Q: The target is a glyoxalase from Actinomycetes, with this sequence: MTVLKTYARVFVDDIPAALVPLEQVYGRPADLRFAFDGAELAAVGDVLLIAGSPDSYRSGIGPLVVDDVDATVSMLVDSGADVVSEFVAETGRGAYVHHEGVTVEYLQWNDDILSRVLGDRATDDRTG

The starting design is a 64-residue minibinder: SIEELTDRLAKAPEKATQGDLEAILKYYRKTRSKDVYWKYLYIAQQKGNKAMQREIIDAKYKGR

The predicted pose of the binder on its target:
Amino acid sequence: MTVLKTYARVFVDDIPAALVPLEQVYGRPADLRFAFDGAELAAVGDVLLIAGSPDSYRSGIGPLVVDDVDATVSMLVDSGADVVSEFVAETGRGAYVHHEGVTVEYLQWNDDILSRVLGDRATDDRTG
Amino acid sequence: SIEELTDRLAKAPEKATQGDLEAILKYYRKTRSKDVYWKYLYIAQQKGNKAMQREIIDAKYKGR
Repeated sequence: MTVLKTYARVFVDDIPAALVPLEQVYGRPADLRFAFDGAELAAVGDVLLIAGSPDSYRSGIGPLVVDDVDATVSMLVDSGADVVSEFVAETGRGAYVHHEGVTVEYLQWNDDILSRVLGDRATDDRTG
Repeated sequence: SIEELTDRLAKAPEKATQGDLEAILKYYRKTRSKDVYWKYLYIAQQKGNKAMQREIIDAKYKGR
């Protein structure tokens, strides 16, 4: 199990307006746009834009994209972490995990989305 | 079968009854099927049922 990518969550009112400068900074278009739990989201570079989400999603670190969220969360729970919540979207699945006063989101993209988000970087892990 | 029921309810979560969810949870406790776990979680999530979400999370991580 490996962390493949880390996103910074950025909460905005208007996803198209927020994408303009970010696409210029990254020099490429957003990887995807989607909806989840009443929110609209867009992924560009290392930024995850969120519009319309509940305030409860504004705390914590991440998301950290992992190759296996089940294995990752199970290992953390074995080390004394608490699972705050888990969720499913059409784009993937994830968990909010609380350990040592910090809440972290761990996200597993569906395989087709993971490939898009990572682009031509078809590396399996650091050991290969 | 419970797996087919779970698949159908994931496509139409509003149709899931409490009895359906109890049957699916019992099936998960017996089989530990990852596919059933995530579909049950999705169904409970779409119904806004926090208690059901917590129940299957605890079943997975508390070893019940």

A: Every structure and every verdict on binding here is computed rather than measured.

Q: The first candidate is Q45N, in the binder's third helix. Q45 rests against target F36 and hydrogen-bonds to the backbone of target V88. What happens?

A: Predicted affinity falls sharply, and the binder cannot be placed reliably on the target. Asparagine keeps the amide but is one carbon shorter, so it may not reach that backbone. The starting design remains the reference, the best so far, on which each candidate is built.

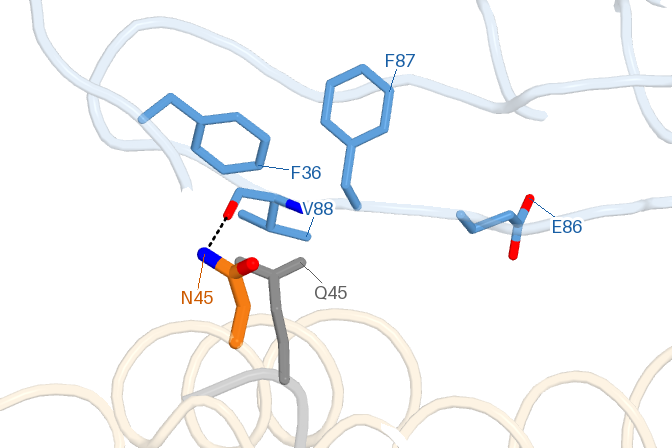
Q45N with target F36, E86, F87 and V88, showing the old side chain in gray, the new one in orange and target residues in blue. Only one of the repeated predictions is pictured each time, with dashes for its possible hydrogen bonds; the text counts only contacts that most of the models share.

Q: In the binder's fourth helix, R54 hydrogen-bonds to the backbone of target V83 and V84. How does R54N fare?

A: It is predicted to be harmless, though no improvement, so the reference stays. N54 has no lasting contact, binder I57 leaves target V83, and binder L41 picks up target V88. The arginine's hydrogen bonds appear dispensable in this candidate.

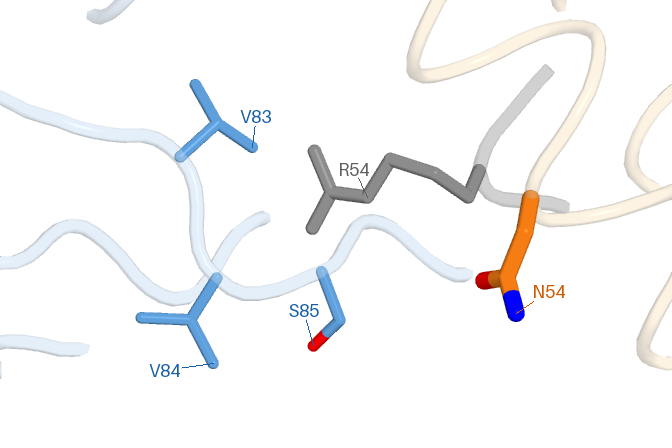
R54N with target V83, V84 and S85.

Q: What about I2M, in the first helix, together with Q46E, in the third? Neither original residue is in regular contact with the target.

A: This candidate is expected to be a stronger binder and becomes the reference, carrying both replacements forward. The new residues also stay off the target. Elsewhere, binder R64 gains a salt bridge to target D78, while binder K60 loses one to target E86. Any benefit is probably indirect, and neither replacement can be credited alone.

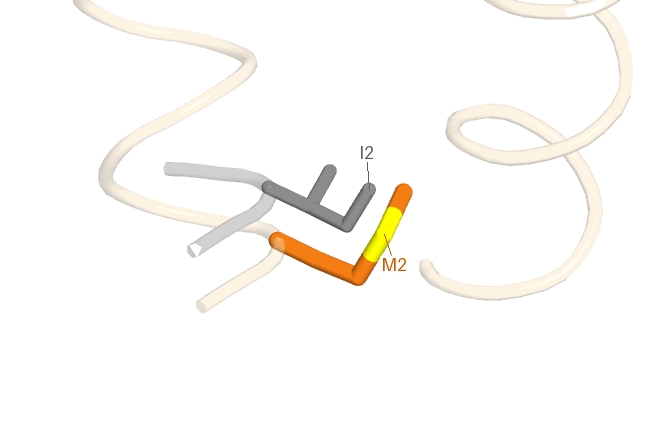
I2M, with no target residue close enough to draw.

Q: Next come Y61R and R64Y. Y61, in the fourth helix, lies against target V73, V77, V83 and E86 and hydrogen-bonds to E86. R64, at the binder's tail, pairs with target D78.

A: The predicted effect is strongly negative, and no dependable bound arrangement emerges. A charged arginine is plausibly a poor substitute for a ring among valines, but the tail's charge also disappears, and this candidate cannot separate the two.

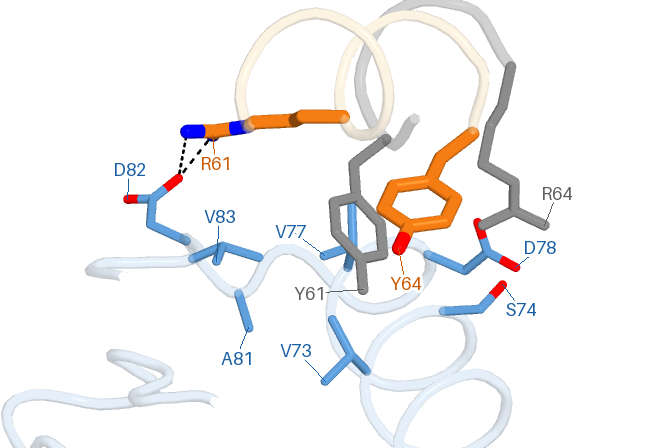
Y61R and R64Y with target residues including V73, V77, D78 and V83.

Q: Y40 sits in the third helix without consistently touching the target. What does Y40L do?

A: Predicted affinity rises, and Y40L joins the reference. L40 makes no persistent contact either, and binder L41 loses touch with target F87, so the contacts do not explain the gain. Leucine favors helices and might help the binder hold its shape.

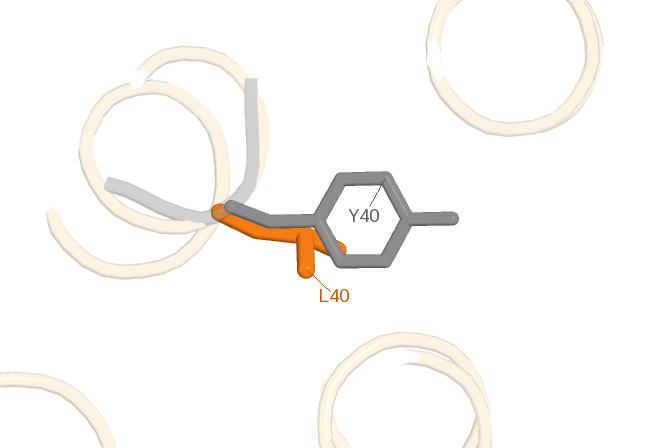
Y40L, with no target residue near enough to appear.

Q: And R64Y alone, replacing the arginine that pairs with target D78?

A: Predicted affinity is about the same, and the reference keeps R64. Y64 finds no regular partner, so the salt bridge seems to add little. That points to Y61R as the likelier problem in the earlier pair.

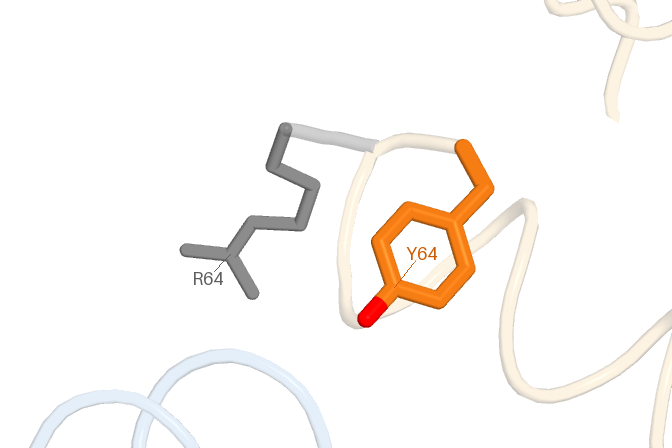
R64Y, with the old binder laid onto the new pose and no target residue close enough to draw.

Q: Another candidate combines L41F and Y61F. L41, in the third helix, leans on target E86, while Y61 covers target V73, V77 and V83 and bonds to E86.

A: It is expected to be a weaker binder. F41 touches target E86 and F87. F61 keeps the valines and adds target S74, but loses E86, and binder W38 slips off target V69. The missing hydroxyl or the bulkier residue at 41 could be responsible.

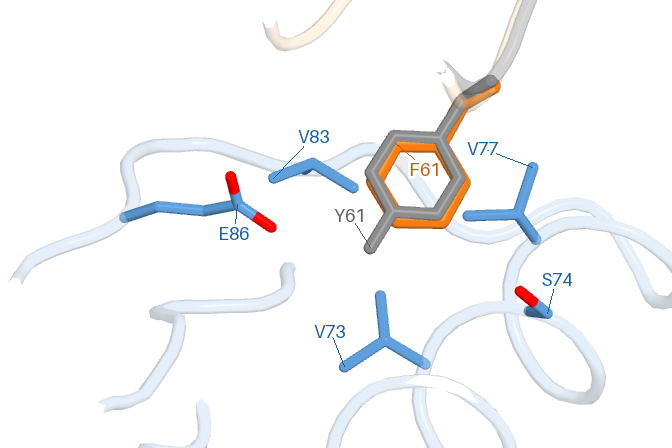
Y61F with target V73, S74, V77, V83 and E86.

Q: How about R54Q, at the arginine that bonds to the backbone of target V83 and V84?

A: That replacement is predicted to be harmful. Q54 holds no stable contact, while binder K60 regains its salt bridge to target E86. Asparagine loses the same hydrogen bonds without a penalty, so the contacts leave this difference unexplained.

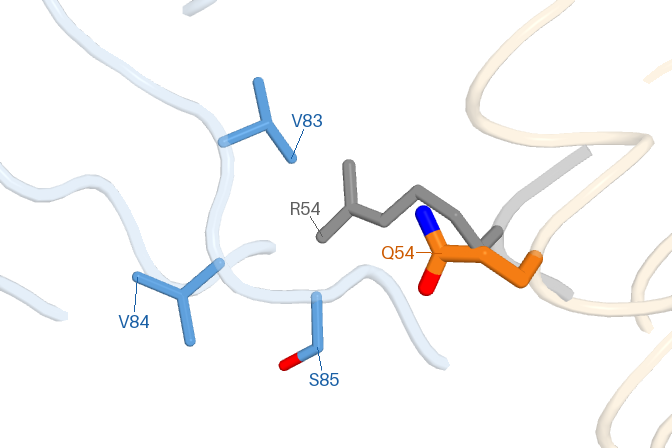
R54Q beside target V83, V84 and S85.

Q: K60, in the fourth helix, forms a salt bridge with target D70. What follows from K60I?

A: Predicted affinity is much lower. I60 does not engage the target. The likely reason is that a short, uncharged side chain cannot replace a long, positive one beside the acidic target residues D70 and E86.

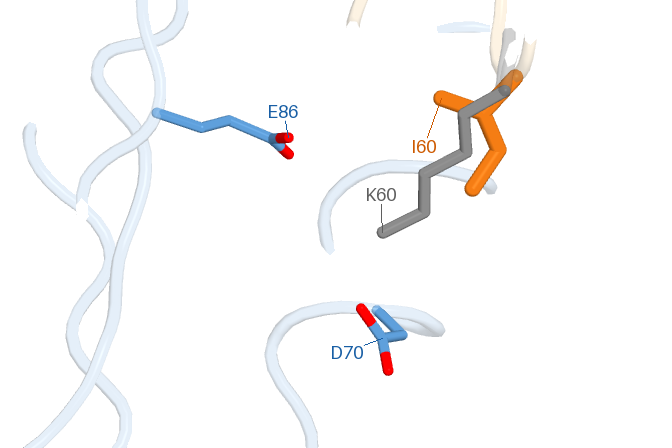
K60I with target D70 and E86.

Q: Y37, in the third helix, both rests on target E86 and hydrogen-bonds to it. What is the verdict on Y37T?

A: The predicted effect is neutral, and the reference is unchanged. T37 is out of contact, and binder Y61 no longer lies against E86. However, binder K60 now touches E86 and forms a salt bridge with it, and binder L41 reaches target F87, which may compensate.

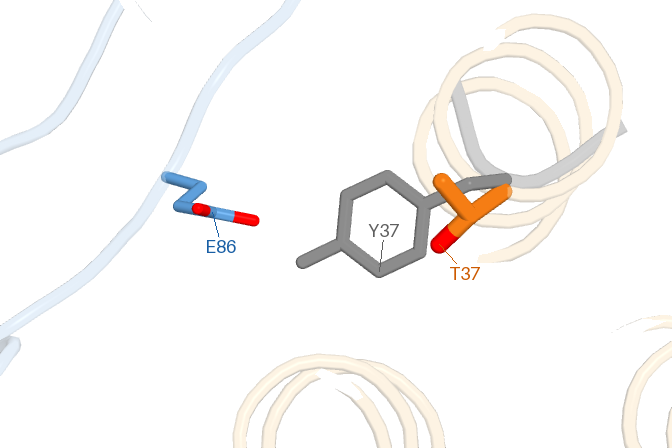
Y37T with target E86.

Q: Suppose Y37F comes with I57L. Y37 bonds to target E86, and I57, in the fourth helix, sits against target V83, S85 and E86.

A: Predicted affinity falls steeply. F37 still touches E86 but cannot hydrogen-bond to it, and L57 keeps V83 and E86 while losing S85. Leucine's different branching may fit poorly, or phenylalanine may cover the carboxylate without offering it a partner. Neither replacement is tested alone.

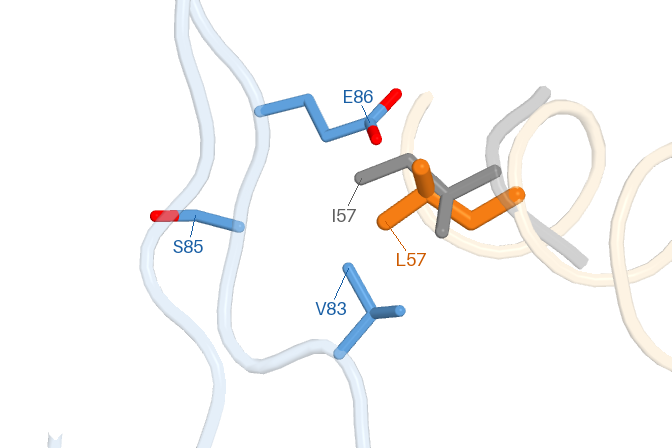
I57L with target V83, S85 and E86.

Q: What of Q45E with R64E? Q45 bonds to the backbone of target V88, and R64 pairs with target D78.

A: This is expected to be a far weaker binder. E45 retains a backbone hydrogen bond and touches target F87, but E64 has no partner, and binder R54 and I57 both lose target V83. Added negative charge may suit this acidic surface badly, though either replacement could dominate.

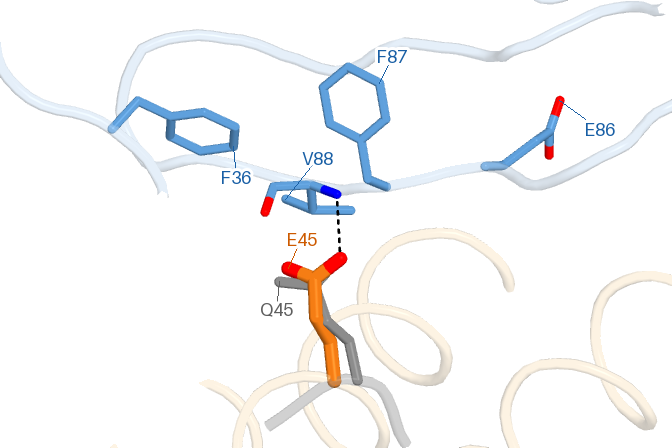
Q45E with target F36, E86, F87 and V88.

Q: Now take Y61F by itself. The tyrosine contacts target V73, V77 and V83 and hydrogen-bonds to target E86.

A: The predicted effect is negative. F61 lies against the same residues but loses the hydrogen bond, and a salt bridge from binder K60 to E86 does not make up for it. The hydroxyl therefore seems to matter, and its loss could account for the earlier result with L41F.

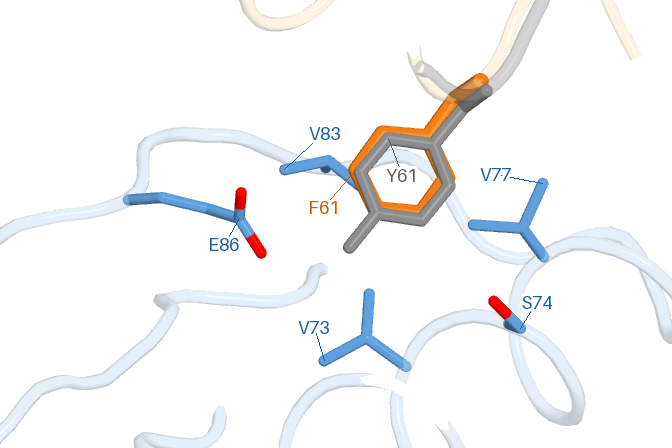
Y61F alone, beside target V73, S74, V77, V83 and E86.

Q: K34, in the third helix, only grazes target D70. Does K34R change anything?

A: Predicted affinity holds roughly level, so the reference keeps K34. R34 lies against D70 and forms salt bridges with target D68 and D70. Such pairs may gain little over contact with water, so extra contacts need not improve a design.

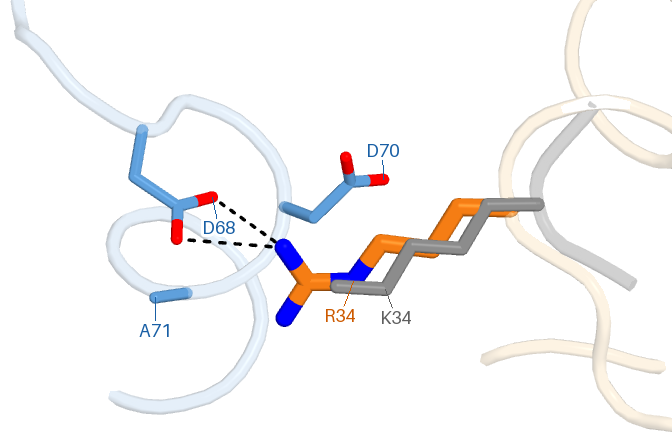
K34R with target D68, D70 and A71.

Q: What if K60I is paired with R64H? The original residues form salt bridges with target D70 and D78, respectively.

A: The pair is predicted to be very harmful. Neither new residue holds on to the target, although binder K34 gains a salt bridge to target D68. K60I alone causes a large predicted loss, so it is probably sufficient to explain this one.

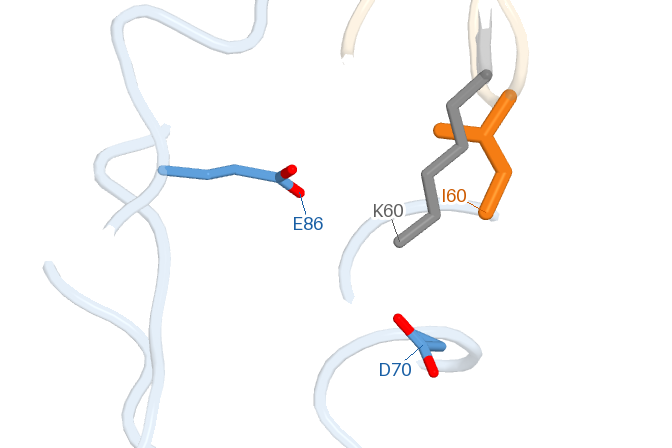
K60I, from the candidate with R64H, beside target D70 and E86.

Q: How does Y61D compare, with aspartate replacing the ring that spans target V73, V77, V83 and E86?

A: Predicted affinity is far lower. D61 touches only V77, and binder K60 switches from target D70 to E86. A small, negative side chain presumably leaves the valines uncovered and repels the nearby glutamate.

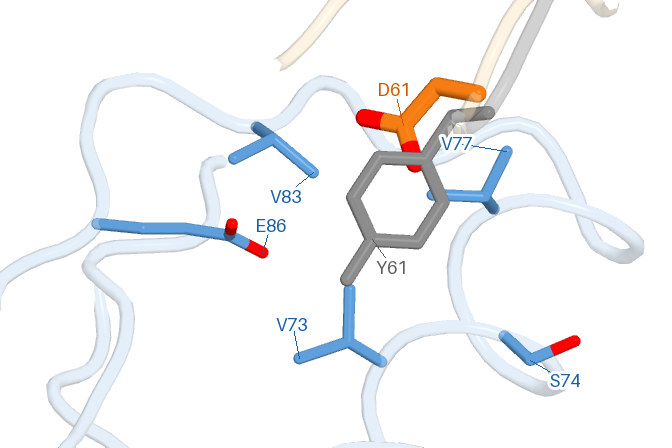
Y61D with target V73, S74, V77, V83 and E86.

Q: W38, in the third helix, spreads across target V69, D70, E86, V88 and R93 and hydrogen-bonds to D70. What does W38E do?

A: Its predicted effect is severely negative. E38 contacts only R93, forming a salt bridge, and binder K60 ends up near that same positive residue. An ion pair apparently cannot replace the broad surface of the indole ring.

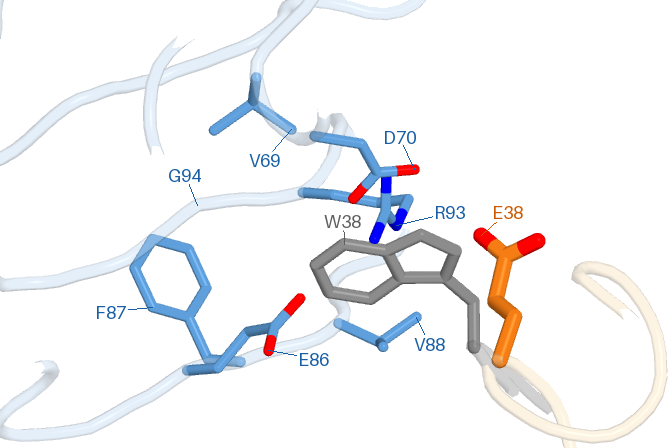
W38E with target residues including V69, D70, E86, V88 and R93.

Q: And W38Y, putting a different ring in place of the tryptophan on that same patch?

A: Predicted affinity falls, though less than with glutamate. Y38 touches and hydrogen-bonds to target D70 and R93 but loses target V69, E86 and V88, while binder L41 picks up V88. The smaller ring probably covers too little of the nonpolar surface.

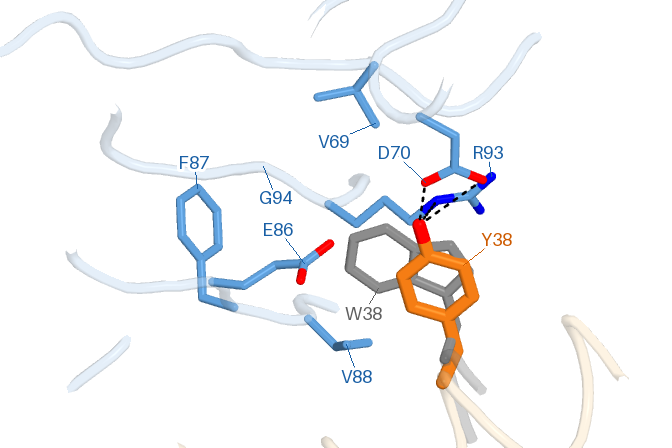
W38Y with target residues including V69, D70, E86, V88 and R93.

Q: Which design is best overall?

A: The reference carrying I2M, Q46E and Y40L is expected to be a much stronger binder than the start, and its interface is predicted with confidence. Its sequence is: SMEELTDRLAKAPEKATQGDLEAILKYYRKTRSKDVYWKLLYIAQEKGNKAMQREIIDAKYKGR

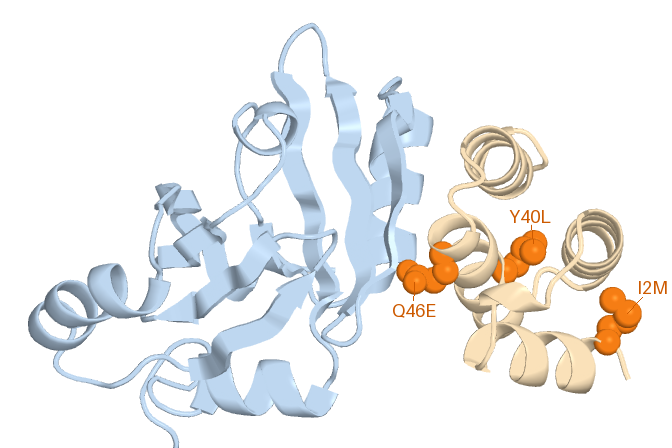
The final complex, with the target in pale blue, the binder in pale orange and side chains that differ from the start as orange spheres.

Q: What does this target want from a binder?

A: The predictions favor large aromatic side chains that cover valines while hydrogen-bonding to an acidic neighbor. Binder W38 does this over target V69 and V88, bonding to D70, and binder Y61 does it over target V73, V77 and V83, bonding to E86. They also favor a long, positive residue at binder position 60 for target D70, and glutamine at 45 to reach the backbone of target V88.

Binder L41, Y42 and I57 supply further packing and are sensible to retain, though none is tested alone. Arginine at 54 is a cautious choice, since asparagine is tolerated but glutamine is not. Positions 34, 37 and 64 each accept a replacement with little predicted change.

The predictions argue against smaller or acidic residues at 38 and 61, removing the hydroxyl at 61, shortening 45, or putting isoleucine at 60. Both predicted gains come from residues without lasting target contact, so positions outside the interface also deserve attention.